Minibinder variants against a YqcC-like domain-containing protein

The target is a YqcC-like domain-containing protein from Halothiobacillus.

Target sequence: MSLKAPAPSDLFTLLDEIAYTLREIGLNTERPSDAALASTAPFCFDTLEFHAWLEWVFLPRMQQTIEHERNLAAPCSIAPLAEYQFATYAEPTHHLLALLTELDTQINAYFDFPAENQI

Starting binder sequence: SETLKERQIRVALEELSPEQREKLQKYIDAFAASDSTEAGDNLLQAIIRVLGPKRAVEIYERVLAQ

Computed backbone of the complex, before any changes:
Amino acid sequence: MSLKAPAPSDLFTLLDEIAYTLREIGLNTERPSDAALASTAPFCFDTLEFHAWLEWVFLPRMQQTIEHERNLAAPCSIAPLAEYQFATYAEPTHHLLALLTELDTQINAYFDFPAENQI
Amino acid sequence: SETLKERQIRVALEELSPEQREKLQKYIDAFAASDSTEAGDNLLQAIIRVLGPKRAVEIYERVLAQ
Repeated sequence: MSLKAPAPSDLFTLLDEIAYTLREIGLNTERPSDAALASTAPFCFDTLEFHAWLEWVFLPRMQQTIEHERNLAAPCSIAPLAEYQFATYAEPTHHLLALLTELDTQINAYFDFPAENQI
Repeated sequence: SETLKERQIRVALEELSPEQREKLQKYIDAFAASDSTEAGDNLLQAIIRVLGPKRAVEIYERVLAQ
């Protein structure tokens, strides 16, 4: 655990590494349709595969949240879902999952969500 | 007819014990009150923290099957 909270630049670097890793392991996609991206189901569960939601919805939204100094209403905990979803992927997702696990930790430190307040 | 949001809430309530519902009520209320996709994402993440990802995915697969 870091002795200091991450800076915005640390978070942007991690987001960029996740996007890069998606491409390197072949999980990047063409841009989904506007209708698919406009889904009101959580994680666009009805219109997108998890990796497409991550690339086209989650990463840009987190980038914008940090850039515009908005708050999160709840802790970030996407790594457990990612681990479950990636279990059936043929692609080598171990490093991507490690980055998403680190992202949960760093986002929660940045927005001041200590583990004892989870739920 | 029932909206997708209403179905998500109904199916979640059917799958949660009274104890689990108590833990998740603030997320359910925020989702019911908001048009933002983030409120739905927050609810699903909270369901995952209480029930684990397998059970949470099963719940949402039921939502889509209806």

Every structure and binding outcome here is a prediction from a modelled interface, not a measurement.

The first variant applies Q45Y/P53Y to the starting binder, which is the initial reference. Q45, in binder helix 3, lies against target F43 and S77 and hydrogen-bonds to the S77 backbone, while P53, in helix 4, rests on target P80 and Y84. Applied to the reference, Q45Y/P53Y is predicted to disfavor binding strongly. The variant cannot be placed reliably on the target, perhaps because one or both rings are too large for these sites.

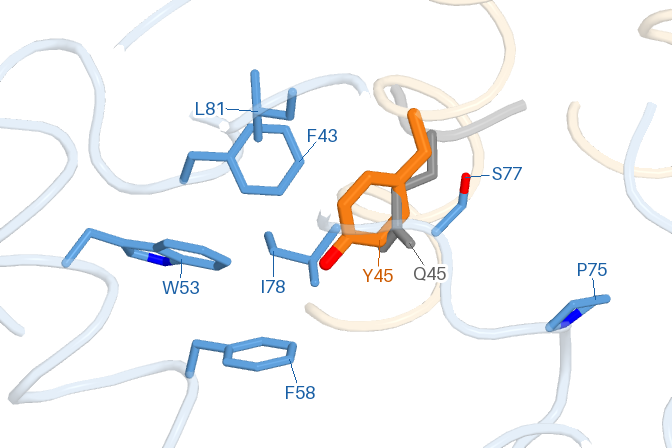
Q45Y near target F43, S77 and I78, with the old side chain in gray, the new one in orange and target residues in blue. Throughout, dashed lines are the polar contacts of just the one model drawn; the text goes by what most predictions agree on, which may be fewer bonds.

L4D/R49Y replaces a helix 1 leucine that touches target A41 and a helix 3 arginine that hydrogen-bonds to target S77. Once the pair is in the sequence, affinity is expected to be much lower. No dependable bound arrangement emerges. Putting a charge in place of a nonpolar contact could be costly, as could removing the arginine's hydrogen bond.

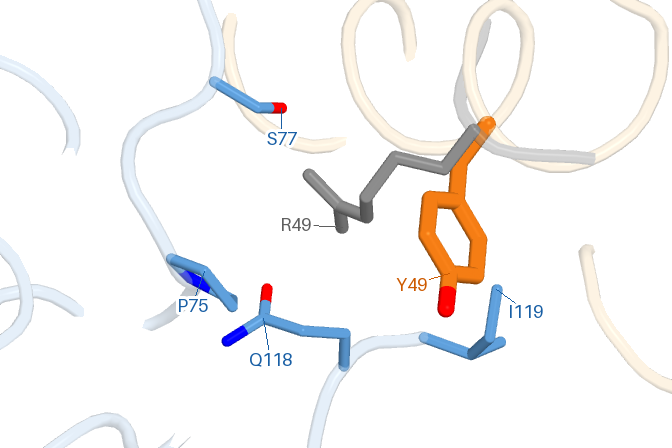
R49Y laid onto the reference pose, near target P75, S77 and Q118.

L4I/E38K changes the same leucine and reverses the charge of E38, a helix 3 residue lying against target R61. Predicted affinity is sharply down. I4 has no consistent target contact, and K38 only grazes R61. Repulsion between lysine and arginine is a plausible cause, although the lost contact with target A41 may contribute.

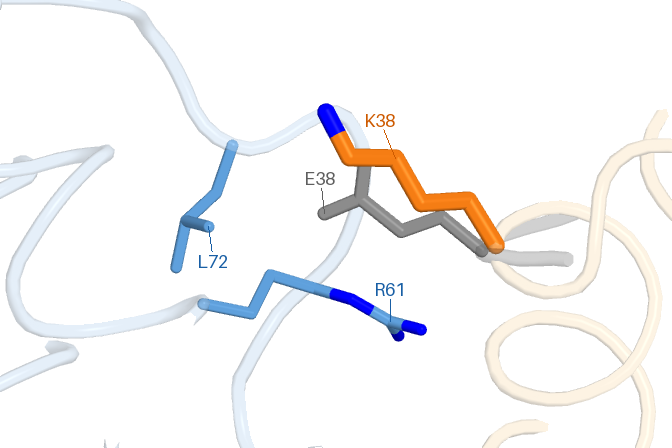
E38K with target R61 and L72.

D41M/V50W alters two residues in helix 3. Binder D41 contacts target F43, hydrogen-bonds to its backbone and forms a salt bridge with target R61, whereas V50 hardly reaches target I119. The prediction amounts to a major setback, and the binder's placement becomes uncertain. Methionine cannot reproduce the aspartate's polar interactions, which may explain the loss, but the tryptophan's bulk cannot be ruled out.

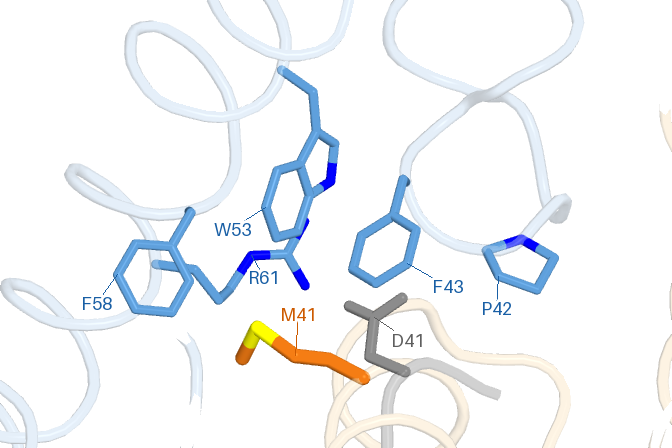
D41M among target F43, W53 and R61.

A30R/T37P changes A30 in helix 2, which has no regular partner on the target, and T37 in helix 3, which brushes target S39, T40 and R61. The change is predicted to help binding, and this variant becomes the reference. R30 hydrogen-bonds to the backbone of target A73, while P37 only skims R61. The long arginine may add an anchor, and proline may steady the beginning of its helix, but their effects are not separated.

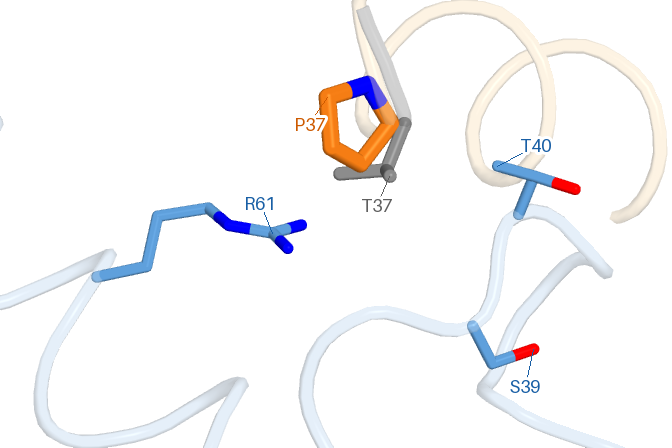
T37P beside target S39, T40 and R61.

L44V/K54G shortens L44 in helix 3, which sits against target P42, F43 and F45, and removes the side chain of K54 in helix 4, which leans on target Y84. The sequence containing both is predicted to bind far more loosely. Its position on the target is unresolved. Valine may be too short to cover the nonpolar patch, and both new residues favor helices less than those they replace.

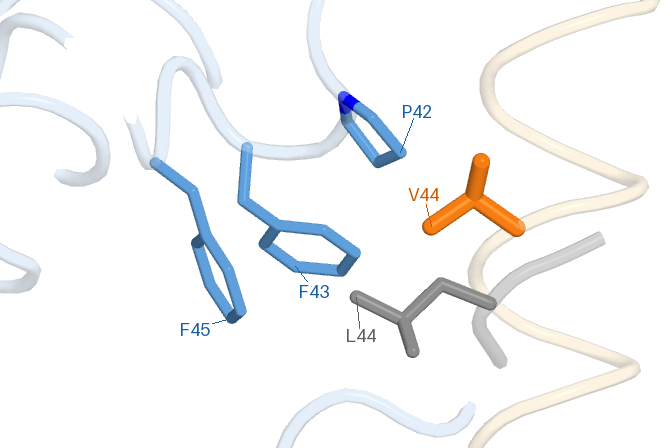
L44V superimposed on the reference pose, with target P42, F43 and F45.

Y60L/R62K falls in helix 4, where Y60 contacts target P42 and F45 and R62 has no lasting target contact. Applied to the reference, the pair favors binding in the model and is carried forward. L60 keeps both of the tyrosine's partners, and K62 stays out of the interface. Leucine may fit this nonpolar surface more comfortably, though the unchanged contacts do not explain the gain.

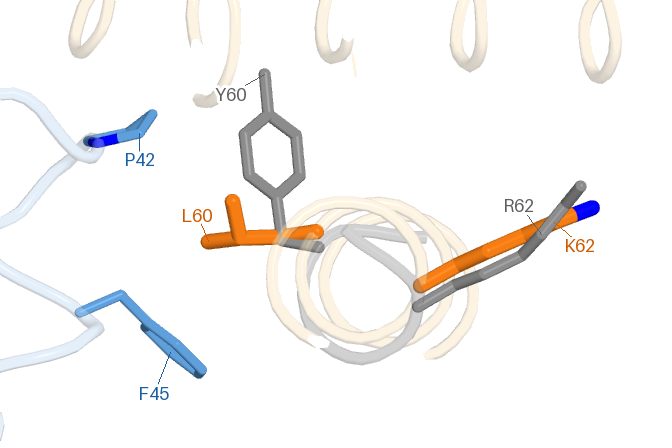
Y60L/R62K with target P42 and F45.

I48S/V63A trims I48 in helix 3, which touches target L81, and V63 in helix 4, which makes no sustained contact. With these substitutions in place, affinity is expected to be higher, and the reference takes on both. S48 still meets L81, and A63 remains off the target. Elsewhere, binder Q45, P53 and E61 gain contacts with target I78, L81 and F45, respectively, while binder L64 loses target D46. The smaller side chains may let helices 3 and 4 settle closer to the target.

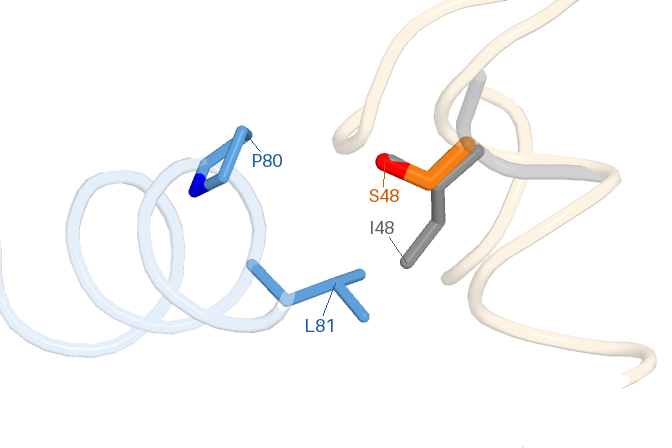
I48S next to target P80 and L81.

N42E/L44F changes two helix 3 residues: N42, against target A74, and L44, now against target P42, F43 and L81. Predicted affinity is essentially flat, so the reference stays. E42 keeps A74, and F44 keeps P42 and F43 but not L81. Binder L4 gains target D46, and binder Q8 and F31 gain target P42, but R30 loses its hydrogen bond to target A73. These gains and losses may roughly cancel.

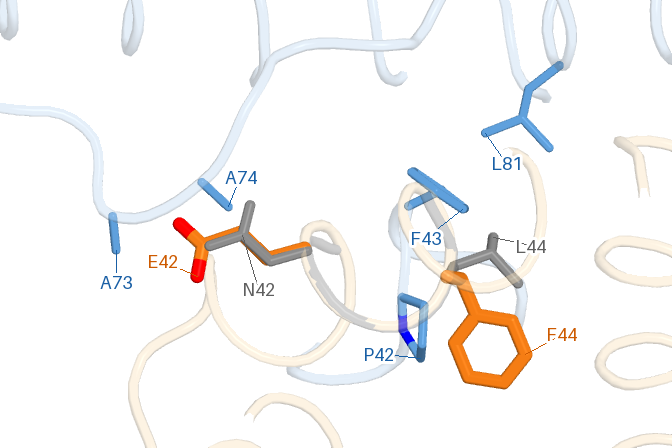
N42E/L44F with target P42, F43, A74 and L81.

P37W/D41I replaces the proline that skims target R61 and the aspartate that bonds to both R61 and the target F43 backbone. The computed result is a setback. W37 lies against target F58 and R61, and I41 against target F43 and W53. Binder Q45 gains a hydrogen bond to the target I78 backbone but leaves F43, and binder E38 loses R61 altogether. The added nonpolar contact apparently fails to repay the lost polar interactions, including both salt bridges to R61.

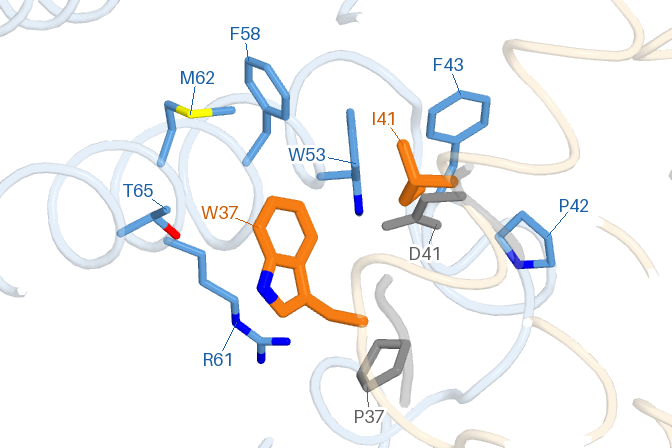
P37W/D41I among target F43, W53, F58 and R61.

N42E/A65S revisits the asparagine beside target A74 and alters a helix 4 alanine that lies outside the interface. The change is predicted to be about neutral for binding and is not kept. E42 again touches A74, and S65 finds no stable partner. Both variants containing N42E suggest that this contact tolerates a longer, charged side chain.

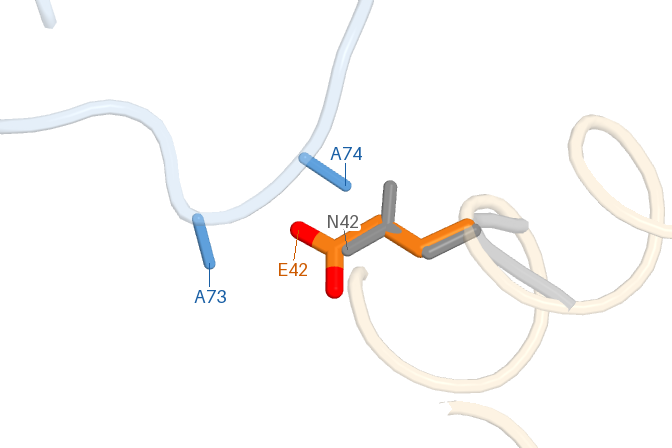
N42E beside target A73 and A74.

E38Q/K54G neutralizes E38, which forms a salt bridge with target R61 in this reference, and removes the lysine resting on target Y84. This sequence is predicted to bind about as tightly as the reference, which is retained. Q38 touches R61 without the salt bridge, and G54 scarcely reaches Y84. Neither original interaction seems essential. This points to L44V as the likelier problem in L44V/K54G, although the reference has changed since then.

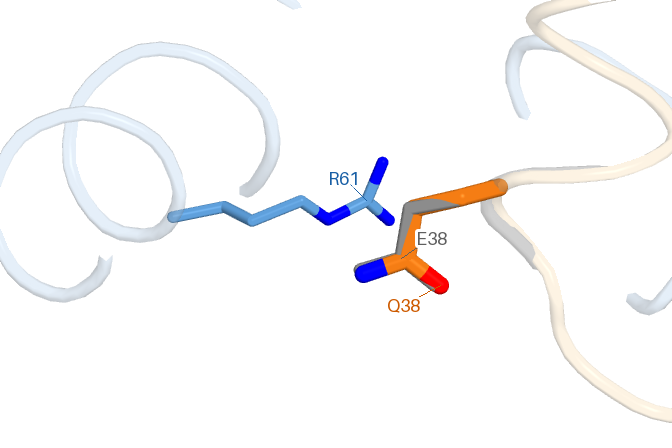
E38Q with target R61.

E38K/S48L makes the glutamate paired with target R61 positive and enlarges the serine against target L81. Applied to the reference, it heavily disfavors predicted binding, leaving no trustworthy picture of the contacts. With glutamine tolerated at binder position 38 and both lysine variants faring poorly, repulsion from R61 is a more likely cause than the missing salt bridge. Leucine may also undo the closer fit that accompanied I48S/V63A.

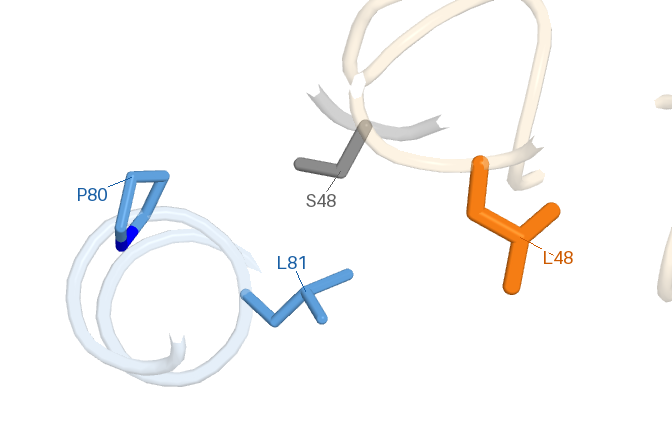
S48L overlaid on the reference pose, beside target P80 and L81.

L44R/Q45Y changes neighbors in helix 3. L44 covers target P42, F43 and L81, while Q45 contacts target F43, S77 and I78 and hydrogen-bonds to the S77 backbone. Once both substitutions are present, affinity is expected to be far lower. The model finds no convincing way to seat the binder. Arginine would bring charge into a nonpolar patch, and tyrosine may again be too bulky at position 45.

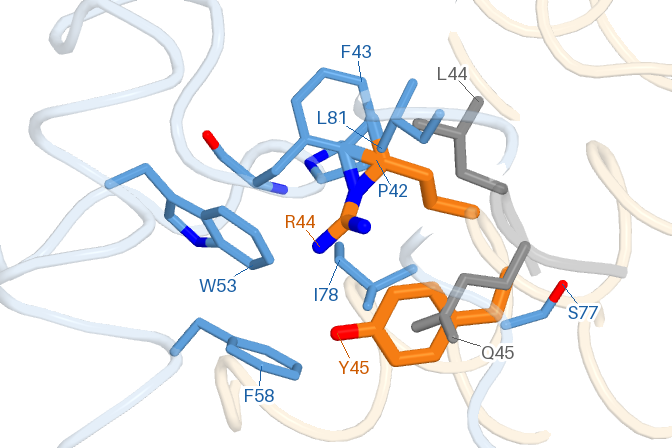
L44R/Q45Y among target P42, F43, S77 and L81.

R30L/G40R removes the arginine bonded to the target A73 backbone and adds one in helix 3, where G40 makes only glancing contact with target P42. Predicted affinity is down. L30 hardly meets A73, while R40 contacts target T40 and P42 and hydrogen-bonds to the T40 backbone. Binder L4 gains target A41, but Y27 loses its hydrogen bond to target I119, E38 its salt bridge to target R61, and R49 its contact with target P75. The binder may be tilting toward its new contacts at the expense of established ones.

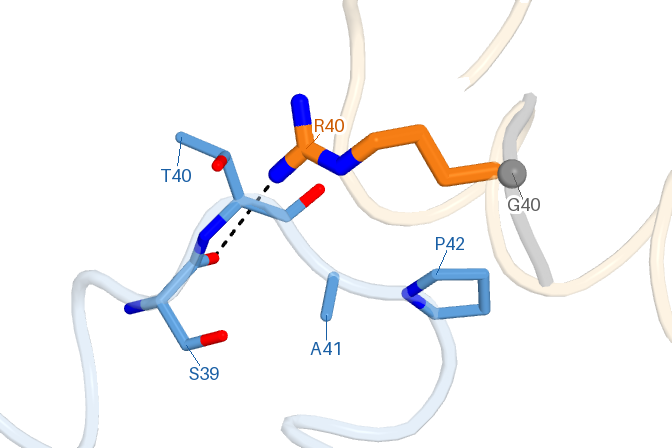
G40R near target T40, A41 and P42.

Q45F/K54L puts nonpolar residues in place of the glutamine bonded to the target S77 backbone and the lysine on target Y84. In the model this is a large setback. Binder F45 contacts target F43, S77, I78 and L81, and L54 keeps Y84. However, the glutamine's hydrogen bond is gone, as are those from binder Y27 to target I119 and binder R49 to target S77. Together with the Q45Y variants, this suggests that an aromatic ring is a poor replacement for the slender, polar glutamine, though position 45 is never changed alone.

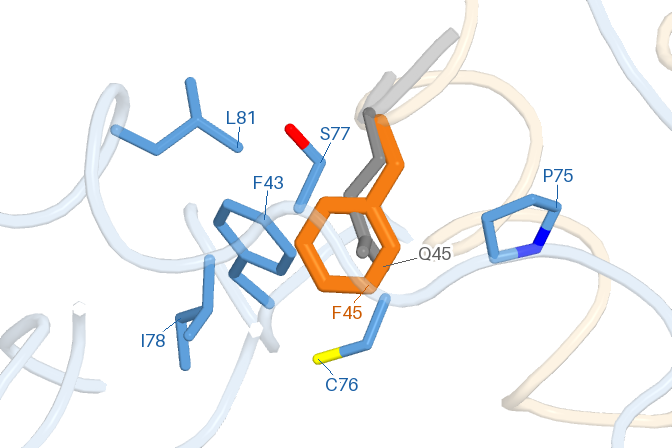
Q45F among target F43, S77, I78 and L81.

The best design overall carries A30R/T37P/I48S/Y60L/R62K/V63A. Its interface is modelled with confidence, and it is predicted to bind far better than the starting binder.

Final binder sequence: SETLKERQIRVALEELSPEQREKLQKYIDRFAASDSPEAGDNLLQAISRVLGPKRAVEILEKALAQ

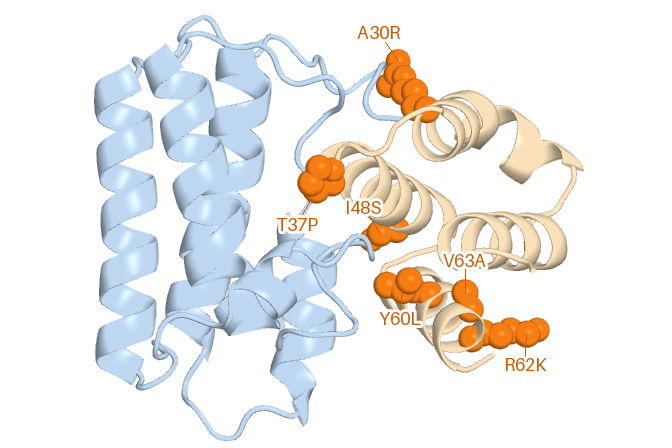
The final complex, with the target in pale blue, the binder in pale orange and side chains that differ from the start as orange spheres.

The predictions favor a binder whose helix 3 combines polar anchors with a compact nonpolar center. Binder D41 engages target R61 and the F43 backbone, Q45 bonds to the target S77 backbone, and R49 bonds to target S77 and the backbones of P75 and Q118. Among them, position 44 suits a sizeable hydrophobic residue, leucine or phenylalanine, against target P42 and F43. From helix 2, Y27 and R30 reach the target backbone at I119 and A73. Helix 4 supplies mostly nonpolar cover, with P53 on target P80, L81 and Y84, and V57, L60 and L64 around target F45.

Because the substitutions come in pairs, preferences at single positions remain inferences. The models lean toward a small residue at binder position 48 and glutamate or glutamine at 38, and they allow some latitude at 42 and 54. They argue against lysine at 38, hydrophobic replacements for D41, valine or arginine at 44 and aromatic rings at 45. More broadly, they favor preserving the network of hydrogen bonds to the target over trading it for additional packing.